# Side-chain replacements in a minibinder against a bacterial PIN domain-containing protein

Target, a bacterial PIN domain-containing protein: MGTVRKVVIVFLDANILFSAALGGESFSLLWDLAQQGKIILLSSPYCMIEARRNIERKRPQALSNFEEKLSGVHSVVSRITMNFQSDLNDKDRPVFDDAIAAGVDVLLTGDVRHFGLLRKRSDLPLRVMSLRTFLLHE

Starting minibinder: SISYEDPEAQRRLRALIERLRRERIHTADDIRVMRIFFRKRLDKTGSIEAAEQNVENVFGVPQ

A model of the two together, with the target as the first chain:
């Protein structure tokens, strides 16, 4: 039985949410894992607003699919300033801080370059990875 | 350290879930997820307060 101790809590950044709305086999698999109870998908209002804005501007035809996929994602309440020691810019820091505050196991991002040196740190309470890496190892 | 099966941990989790359910609508899946967050954090920290705060961070009302 997949016990609660084995459930992986996954935070989705805005570009993962955007790409999920466009579809594809990797994202279908990710949502299937969530439907099976093997993972829990989270994001924040910050990421959701950014993703929705980009969909409305660039791919408005995907908006209904976006909202449908969001129904399977839990939204964190962004109330804690962590002041984590990092070299993150002003746009990436709120994402990282929300993921830390939510206590997730994995932060998924479509642009791992933005989290560069953090990906190599073994002292972090979460792992930062791409969807491809997650699916190969999780 | 306090385990998930500790009666006080269970009592405080039930009270937290009941309060959060009054604050906004939660599905049965939300309740399941609240329990998972609580347990995982309690297992890591041994702290009921930390486990409560983790659930609050995800399912509480915005400030």
């Amino acid at each position: 039985m997949g016990t609660v101790r084995k459930v992986v809590i996954v935070f989705l950044d805005a570009n993962i949410l955007f790409s999920a709305a466009l579809g594809g086999e990797s994202f279908s698999l990710l949502w299937d894992l969530a439907q099976q109870g093997k993972i829990i998908l989270l994001s924040s209002p910050y990421c959701m607003i950014e993703a929705r804005r980009n969909i409305e501007r660039k791919r408005p035809q995907a908006l209904s699919n976006f909202e449908e996929k969001l129904s399977g994602v839990h939204s964190v309440v962004s109330r804690i300033t962590m002041n984590f020691q990092s070299d993150l810019n002003d746009k990436d820091r709120p994402v990282f801080d929300d993921a830390i505050a939510a206590g997730v196991d994995v932060l998924l991002t479509g642009d791992v370059r933005h989290f560069g040196l953090l990906r190599k740190r073994s002292d972090l309470p979460l792992r930062v990875m791409s969807l491809r890496t997650f699916l190969l190892h999780e | 350290s306090i385990s998930y099966e500790d009666p006080e941990a269970q009592r405080r989790l039930r009270a937290l879930i009941e309060r959060l359910r009054r604050e906004r609508i939660h599905t049965a899946d939300d309740i399941r997820v609240m329990r998972i967050f609580f347990r995982k954090r309690l297992d890591k920290t041994g702290s009921i307060e930390a486990a409560e705060q983790n659930v609050e961070n995800v399912f509480g009302v915005p400030q």

All structures and binding outcomes here were computed, not measured.

## Design 1: p.Ile36Val and p.Asn54His

Together, p.Ile36Val and p.Asn54His had no appreciable effect on predicted binding. In binder helix 2, the smaller Val36 still lay against target Val7 and Ile40 and also reached Val4. In helix 3, His54 preserved asparagine's hydrogen bond to the target's Ala102 backbone. With both roles largely conserved, the starting sequence remained the template, the best design so far.

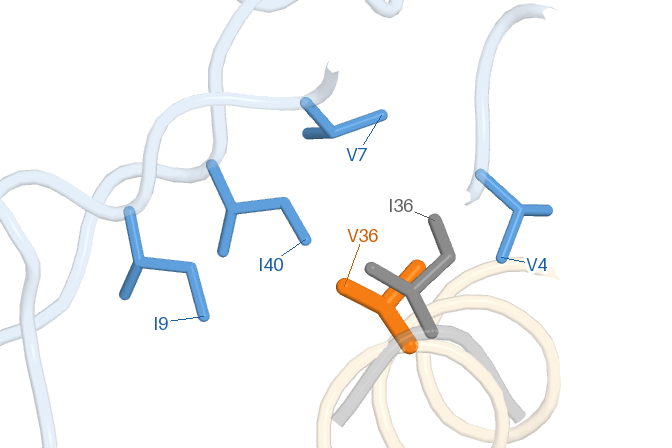
The p.Ile36Val replacement beside target Val4, Val7, Ile9 and Ile40, with the old side chain gray, the new one orange and target residues blue. Only one of the repeated predictions is pictured each time, with dashes for its possible hydrogen bonds; only those that persist from model to model count as bonds in the text.

## Design 2: p.Arg39Tyr and p.Asn54Val

Modelling placed p.Arg39Tyr with p.Asn54Val above the template. Arg39 in helix 2 had lacked a steady contact, and tyrosine only grazed target Val4. Val54 exchanged the hydrogen bond to target Ala102 for nonpolar packing, which plausibly suited alanine's methyl group, although neither replacement was tested alone. Both were carried forward in the new template.

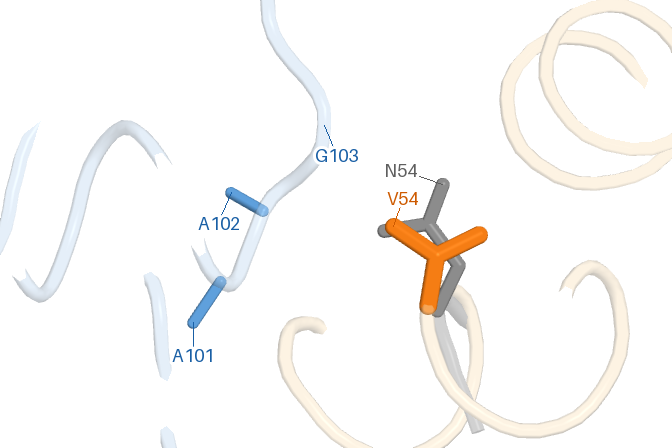
The p.Asn54Val replacement with target Ala101, Ala102 and Gly103.

## Design 3: p.Asp29Ile and p.Tyr39Phe

With p.Asp29Ile and p.Tyr39Phe, modelled binding dropped. Asp29 in helix 2 had hydrogen-bonded to target His74, which isoleucine's side chain cannot do, and neighbouring binder Asp30 lost its bond to that histidine too. Phe39 brushed target Val4 just as tyrosine had, making the lost polar contacts the likelier cause. The template was kept.

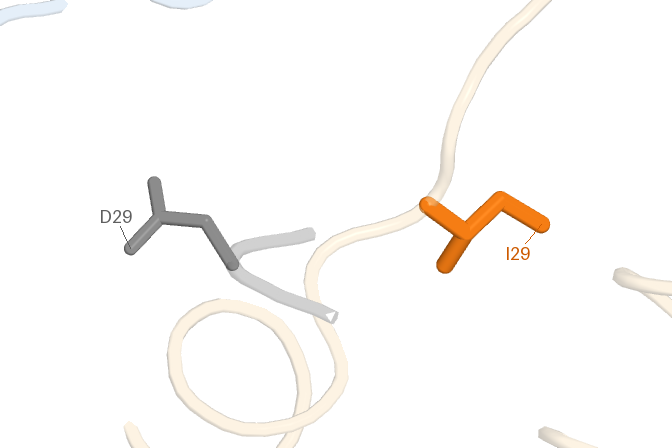
The p.Asp29Ile replacement, with the old binder laid onto the new pose and no target residue close enough to draw.

## Design 4: p.Asp29Asn and p.Phe37Tyr

Combining p.Asp29Asn and p.Phe37Tyr weakened predicted binding. Asparagine, though similar to aspartate in shape, did not maintain the bond to target His74. In helix 2, Tyr37 retained phenylalanine's contacts with target Ile9, Leu42 and Ala102 and added a hydrogen bond to the Ala102 backbone. However, binder Val54 lost Ala102, and the salt bridge from binder Lys44 to target Asp105 disappeared, so the new bond may have come at its neighbours' expense. Neither replacement was retained.

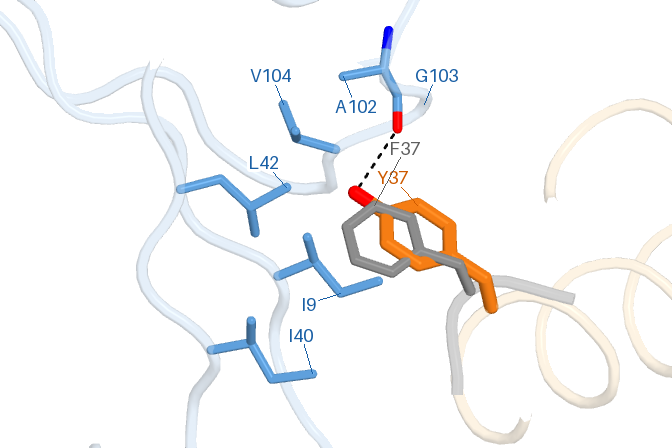
The p.Phe37Tyr replacement among target Ile9, Ile40, Leu42, Ala102, Gly103 and Val104.

## Design 5: p.Asn57Asp and p.Pro62Lys

The prediction for p.Asn57Asp with p.Pro62Lys fell below the template. Asn57 in helix 3 had hydrogen-bonded to the backbone of target Val77, Ser78 and Ala101. Aspartate, which lacks the amide's hydrogen donor, kept only the Val77 bond. In the binder's terminal loop, proline's packing against target Val77 gave way to glancing lysine contacts. Either loss could have mattered, and the template stood.

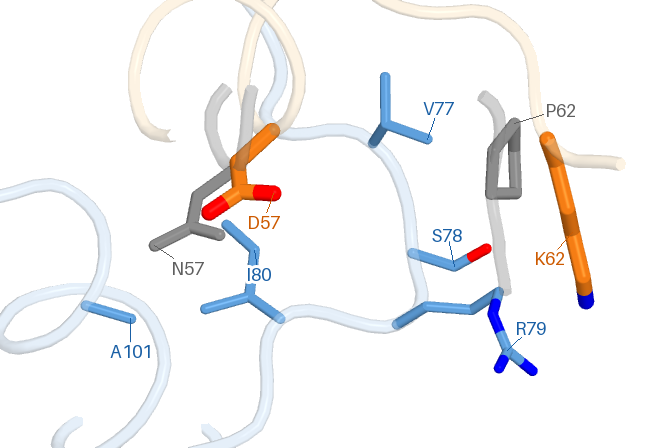
The p.Asn57Asp and p.Pro62Lys replacements near target Val77, Ser78, Arg79, Ile80 and Ala101.

## Design 6: p.Lys40Leu and p.Asn57Leu

On introducing p.Lys40Leu and p.Asn57Leu, modelled binding dropped sharply. Lys40 in helix 2 had rested against target Val4 and Ile9, hydrogen-bonded to the Val7 backbone and formed a salt bridge with Asp105. Leucine kept only Ile9. Leu57 touched more nonpolar target residues but lost the bonds to Ser78 and Ala101. Extra hydrophobic contact apparently could not replace these polar interactions, and the pair was discarded.

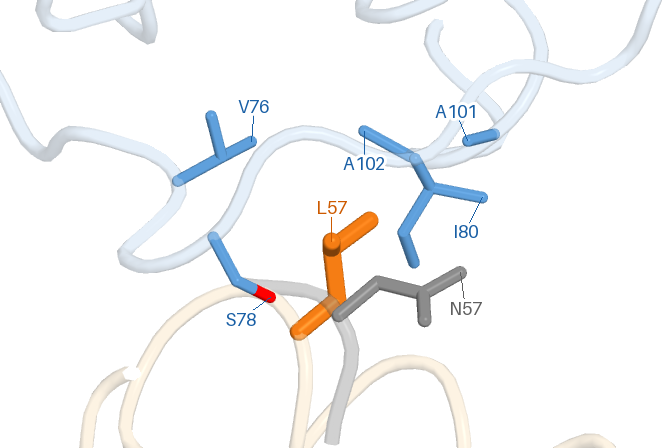
The p.Asn57Leu replacement with target Val76, Ser78, Ile80, Ala101 and Ala102.

## Design 7: p.Lys40Arg and p.Glu56Lys

The pair p.Lys40Arg and p.Glu56Lys greatly weakened predicted binding. Arginine preserved the salt bridge to target Asp105, but lost Val4 and bonded to the backbone of Gly103 instead of Val7. Binder Lys44 also lost its salt bridge. Position 56 in helix 3 hardly met the target with either side chain, though its charge reversal may have contributed. Keeping a positive charge at position 40 was not enough here, and the template stayed.

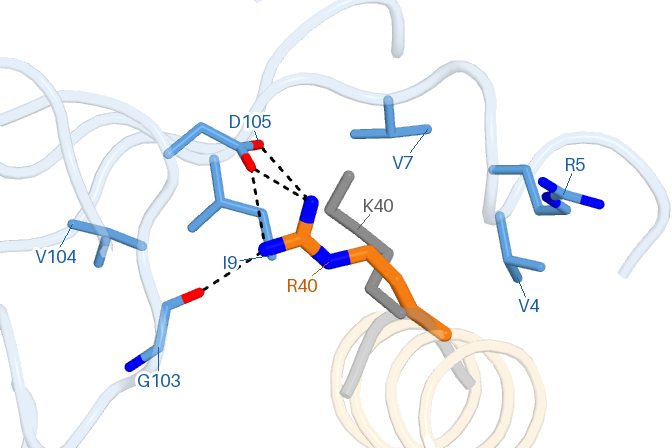
The p.Lys40Arg replacement with target Val4, Arg5, Val7, Ile9, Gly103, Val104 and Asp105.

## Design 8: p.Arg35Ser and p.Val61Leu

Modelling put p.Arg35Ser with p.Val61Leu below the template. Arg35 in helix 2 had no steady contact, and serine merely skimmed target Met1. In the terminal loop, Leu61 lost valine's faint touch on target Val77. These small changes did not readily explain the result, although binder Asn57 also lost its backbone bond to Val77. Neither replacement was kept.

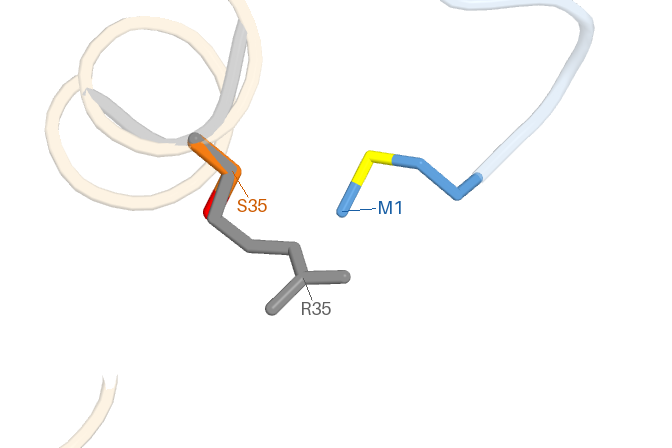
The p.Arg35Ser replacement near target Met1.

## Design 9: p.Asp43Glu and p.Gly60Val

With p.Asp43Glu and p.Gly60Val in place, predicted binding declined. Glu43 in helix 2 maintained aspartate's salt bridge to target Arg5, and loop position 60 still only grazed target Val77. Elsewhere, binder Asp30 lost its bond to target His74. Valine may have restricted a loop that needed glycine's flexibility, but the direct contacts offered no explanation. The template was unchanged.

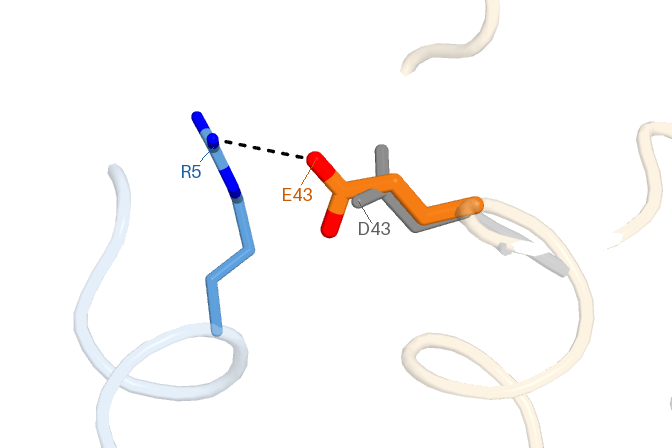
The p.Asp43Glu replacement beside target Arg5.

## Design 10: p.Ser3Phe and p.Asn57Trp

Together, p.Ser3Phe and p.Asn57Trp severely weakened predicted binding. Near the binder's N-terminus, Phe3 lost only serine's marginal contact with target Met1. Trp57 spread over the target from Val76 to Ile80 and onto Ala101 and Ala102, yet gave up the hydrogen bonds to Ser78 and Ala101. As with leucine, broader coverage seemed a poor substitute for asparagine's fit. Both replacements were dropped.

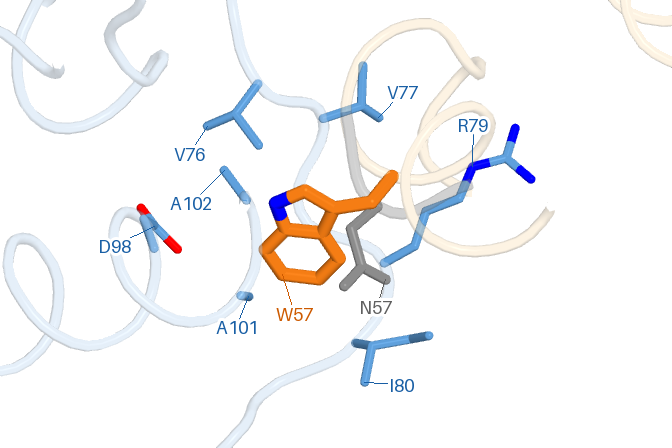
The p.Asn57Trp replacement with target Val76, Val77, Arg79, Ile80, Asp98, Ala101 and Ala102.

## Design 11: p.Arg35Glu and p.Val58Thr

The model placed p.Arg35Glu with p.Val58Thr far below the template. Position 35 had no steady contact before or after. In helix 3, Thr58 kept the backbone bond to target Val77 but lost valine's packing against Ala102, while binder Asn57 lost its own Val77 bond. Threonine swaps a methyl for a hydroxyl, probably unwelcome on this nonpolar patch, although the charge reversal at 35 could also have cost something. The template stood.

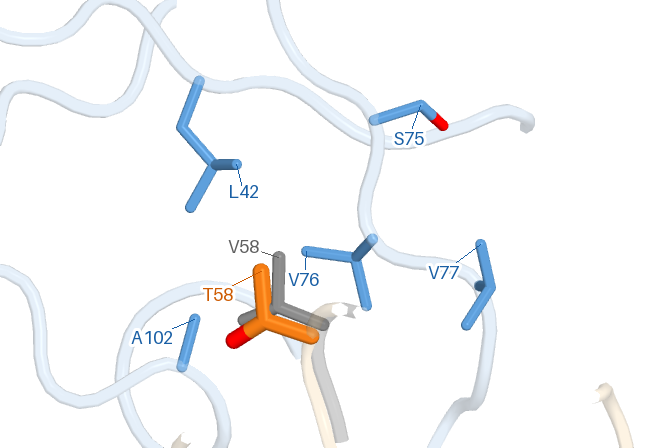
The p.Val58Thr replacement with target Leu42, Ser75, Val76, Val77 and Ala102.

## Design 12: p.Tyr4Gln and p.Lys40Gln

With p.Tyr4Gln and p.Lys40Gln, modelled binding held steady. Gln4, in the N-terminal loop, lay against target Met1 as tyrosine had. Gln40 shifted its packing to target Lys6 and Val7 and preserved the hydrogen bond to the Val7 backbone, while both salt bridges to Asp105 vanished. Leucine and arginine had each lost the Val7 bond, suggesting that it mattered more than charge. Without a gain, the template stayed.

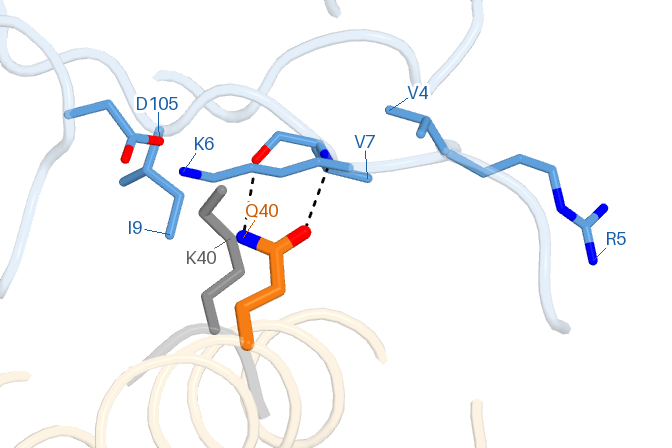
The p.Lys40Gln replacement with target Val4, Arg5, Lys6, Val7, Ile9 and Asp105.

## Design 13: p.Ile36Val and p.Phe37Leu

Combining p.Ile36Val and p.Phe37Leu improved predicted binding. Val36 added target Val4 and Ile9 to isoleucine's contacts with Val7 and Ile40. Leu37 kept Ile9 but relinquished Leu42 and Ala102, and binder Val58 regained target Val76. Two smaller side chains may have let helix 2 settle more snugly against the target's nonpolar strands. Val36 had brought no gain in design 1, but its partners differed there, so the credit could not be divided. This design became the template.

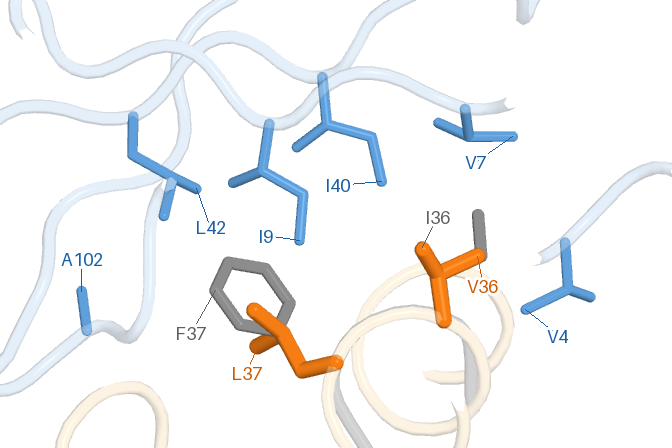
The p.Ile36Val and p.Phe37Leu replacements with target Val4, Val7, Ile9, Ile40, Leu42 and Ala102.

## Design 14: p.Asp43Gln and p.Glu56Leu

The prediction for p.Asp43Gln with p.Glu56Leu was about level with the new template. Gln43 replaced the salt bridge to target Arg5 with a hydrogen bond, so a neutral polar partner appeared adequate. Leu56 just brushed target Val77, where glutamate had made no steady contact. Neither replacement was adopted.

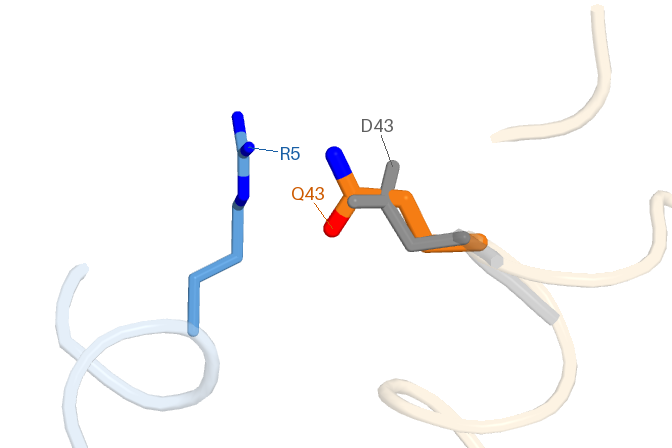
The p.Asp43Gln replacement beside target Arg5.

## Design 15: p.Val33Lys and p.Gly60Arg

After p.Val33Lys and p.Gly60Arg, modelled binding fell. Val33 in helix 2 had nestled against target Ile40 and His74. Lysine kept only Ile40, and binder Asp29 and Asp30 both lost their bonds to His74, perhaps disturbed by the long, charged newcomer. Arg60, like glycine, scarcely touched target Val77. New contacts from binder Tyr39 and Val58 apparently did not compensate, and the template was kept.

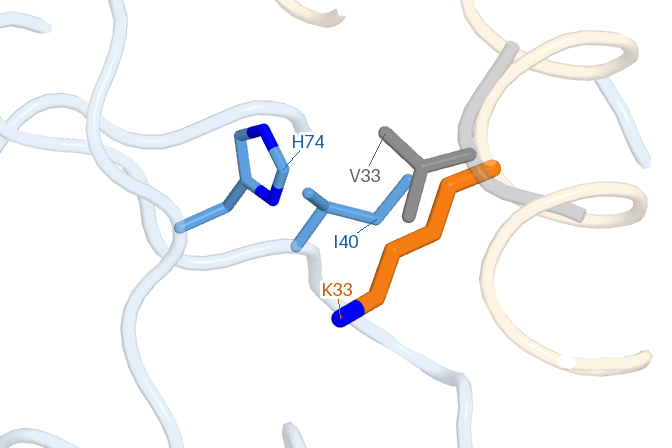
The p.Val33Lys replacement with target Ile40 and His74.

## Design 16: p.Lys40Val and p.Asn57Ser

Together, p.Lys40Val and p.Asn57Ser greatly weakened predicted binding. Val40 touched only target Val4, giving up Ile9, the backbone bonds to Arg5 and Val7, and the Asp105 salt bridge. Ser57 retained the hydrogen bonds to target Val77 and Ala101 but no longer packed against Ala101. The heavier losses at position 40 made it the likelier cause, and neither replacement was kept.

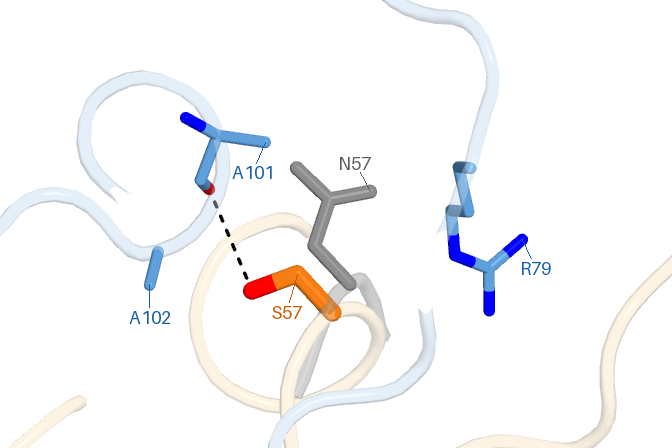
The p.Asn57Ser replacement with target Arg79, Ala101 and Ala102.

## What the predictions favor

Design 13 was the best overall, carrying p.Ile36Val, p.Phe37Leu, p.Arg39Tyr and p.Asn54Val. Its interface was confidently modelled, and its predicted binding exceeded that of the starting sequence.

Final minibinder: SISYEDPEAQRRLRALIERLRRERIHTADDIRVMRVLFYKRLDKTGSIEAAEQVVENVFGVPQ

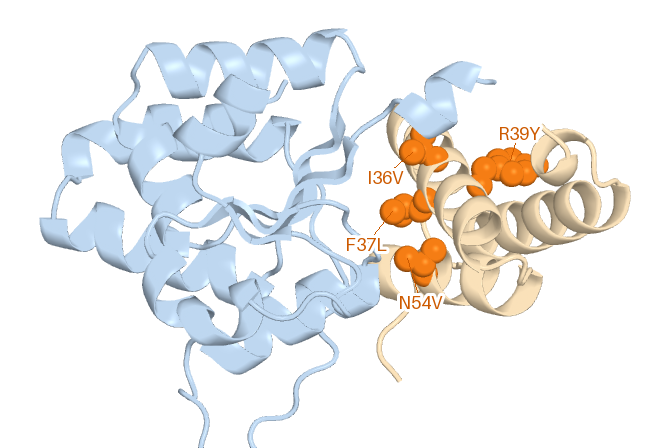
The final complex, with the target pale blue, the binder pale orange and side chains that differ from the start as orange spheres.

Because replacements came in pairs, individual preferences remained inferences. The predictions favored compact hydrophobic side chains at binder positions 33, 36 and 37, covering target Val4, Val7, Ile9 and Ile40, and valines at 54 and 58 against target Ala102 and Val76.

Around that core, they favored specific polar contacts: aspartates at binder 29 and 30 for target His74, lysine or glutamine at 40 to reach the target's Val7 backbone, and asparagine at 57 beside target Val77 and Ala101. Aspartate or glutamine at binder 43 suited target Arg5. Binder Lys40 and Lys44 paired with target Asp105, although one design lost both bridges without predicted cost.

The models argued against hydrophobic residues or arginine at binder 40, bulky side chains at 57, polar ones at 33 or 58, and removing the acid at 29. Designs that altered the binder's terminal loop at Gly60, Val61 or Pro62 also all fared worse, so the predictions favored leaving it intact.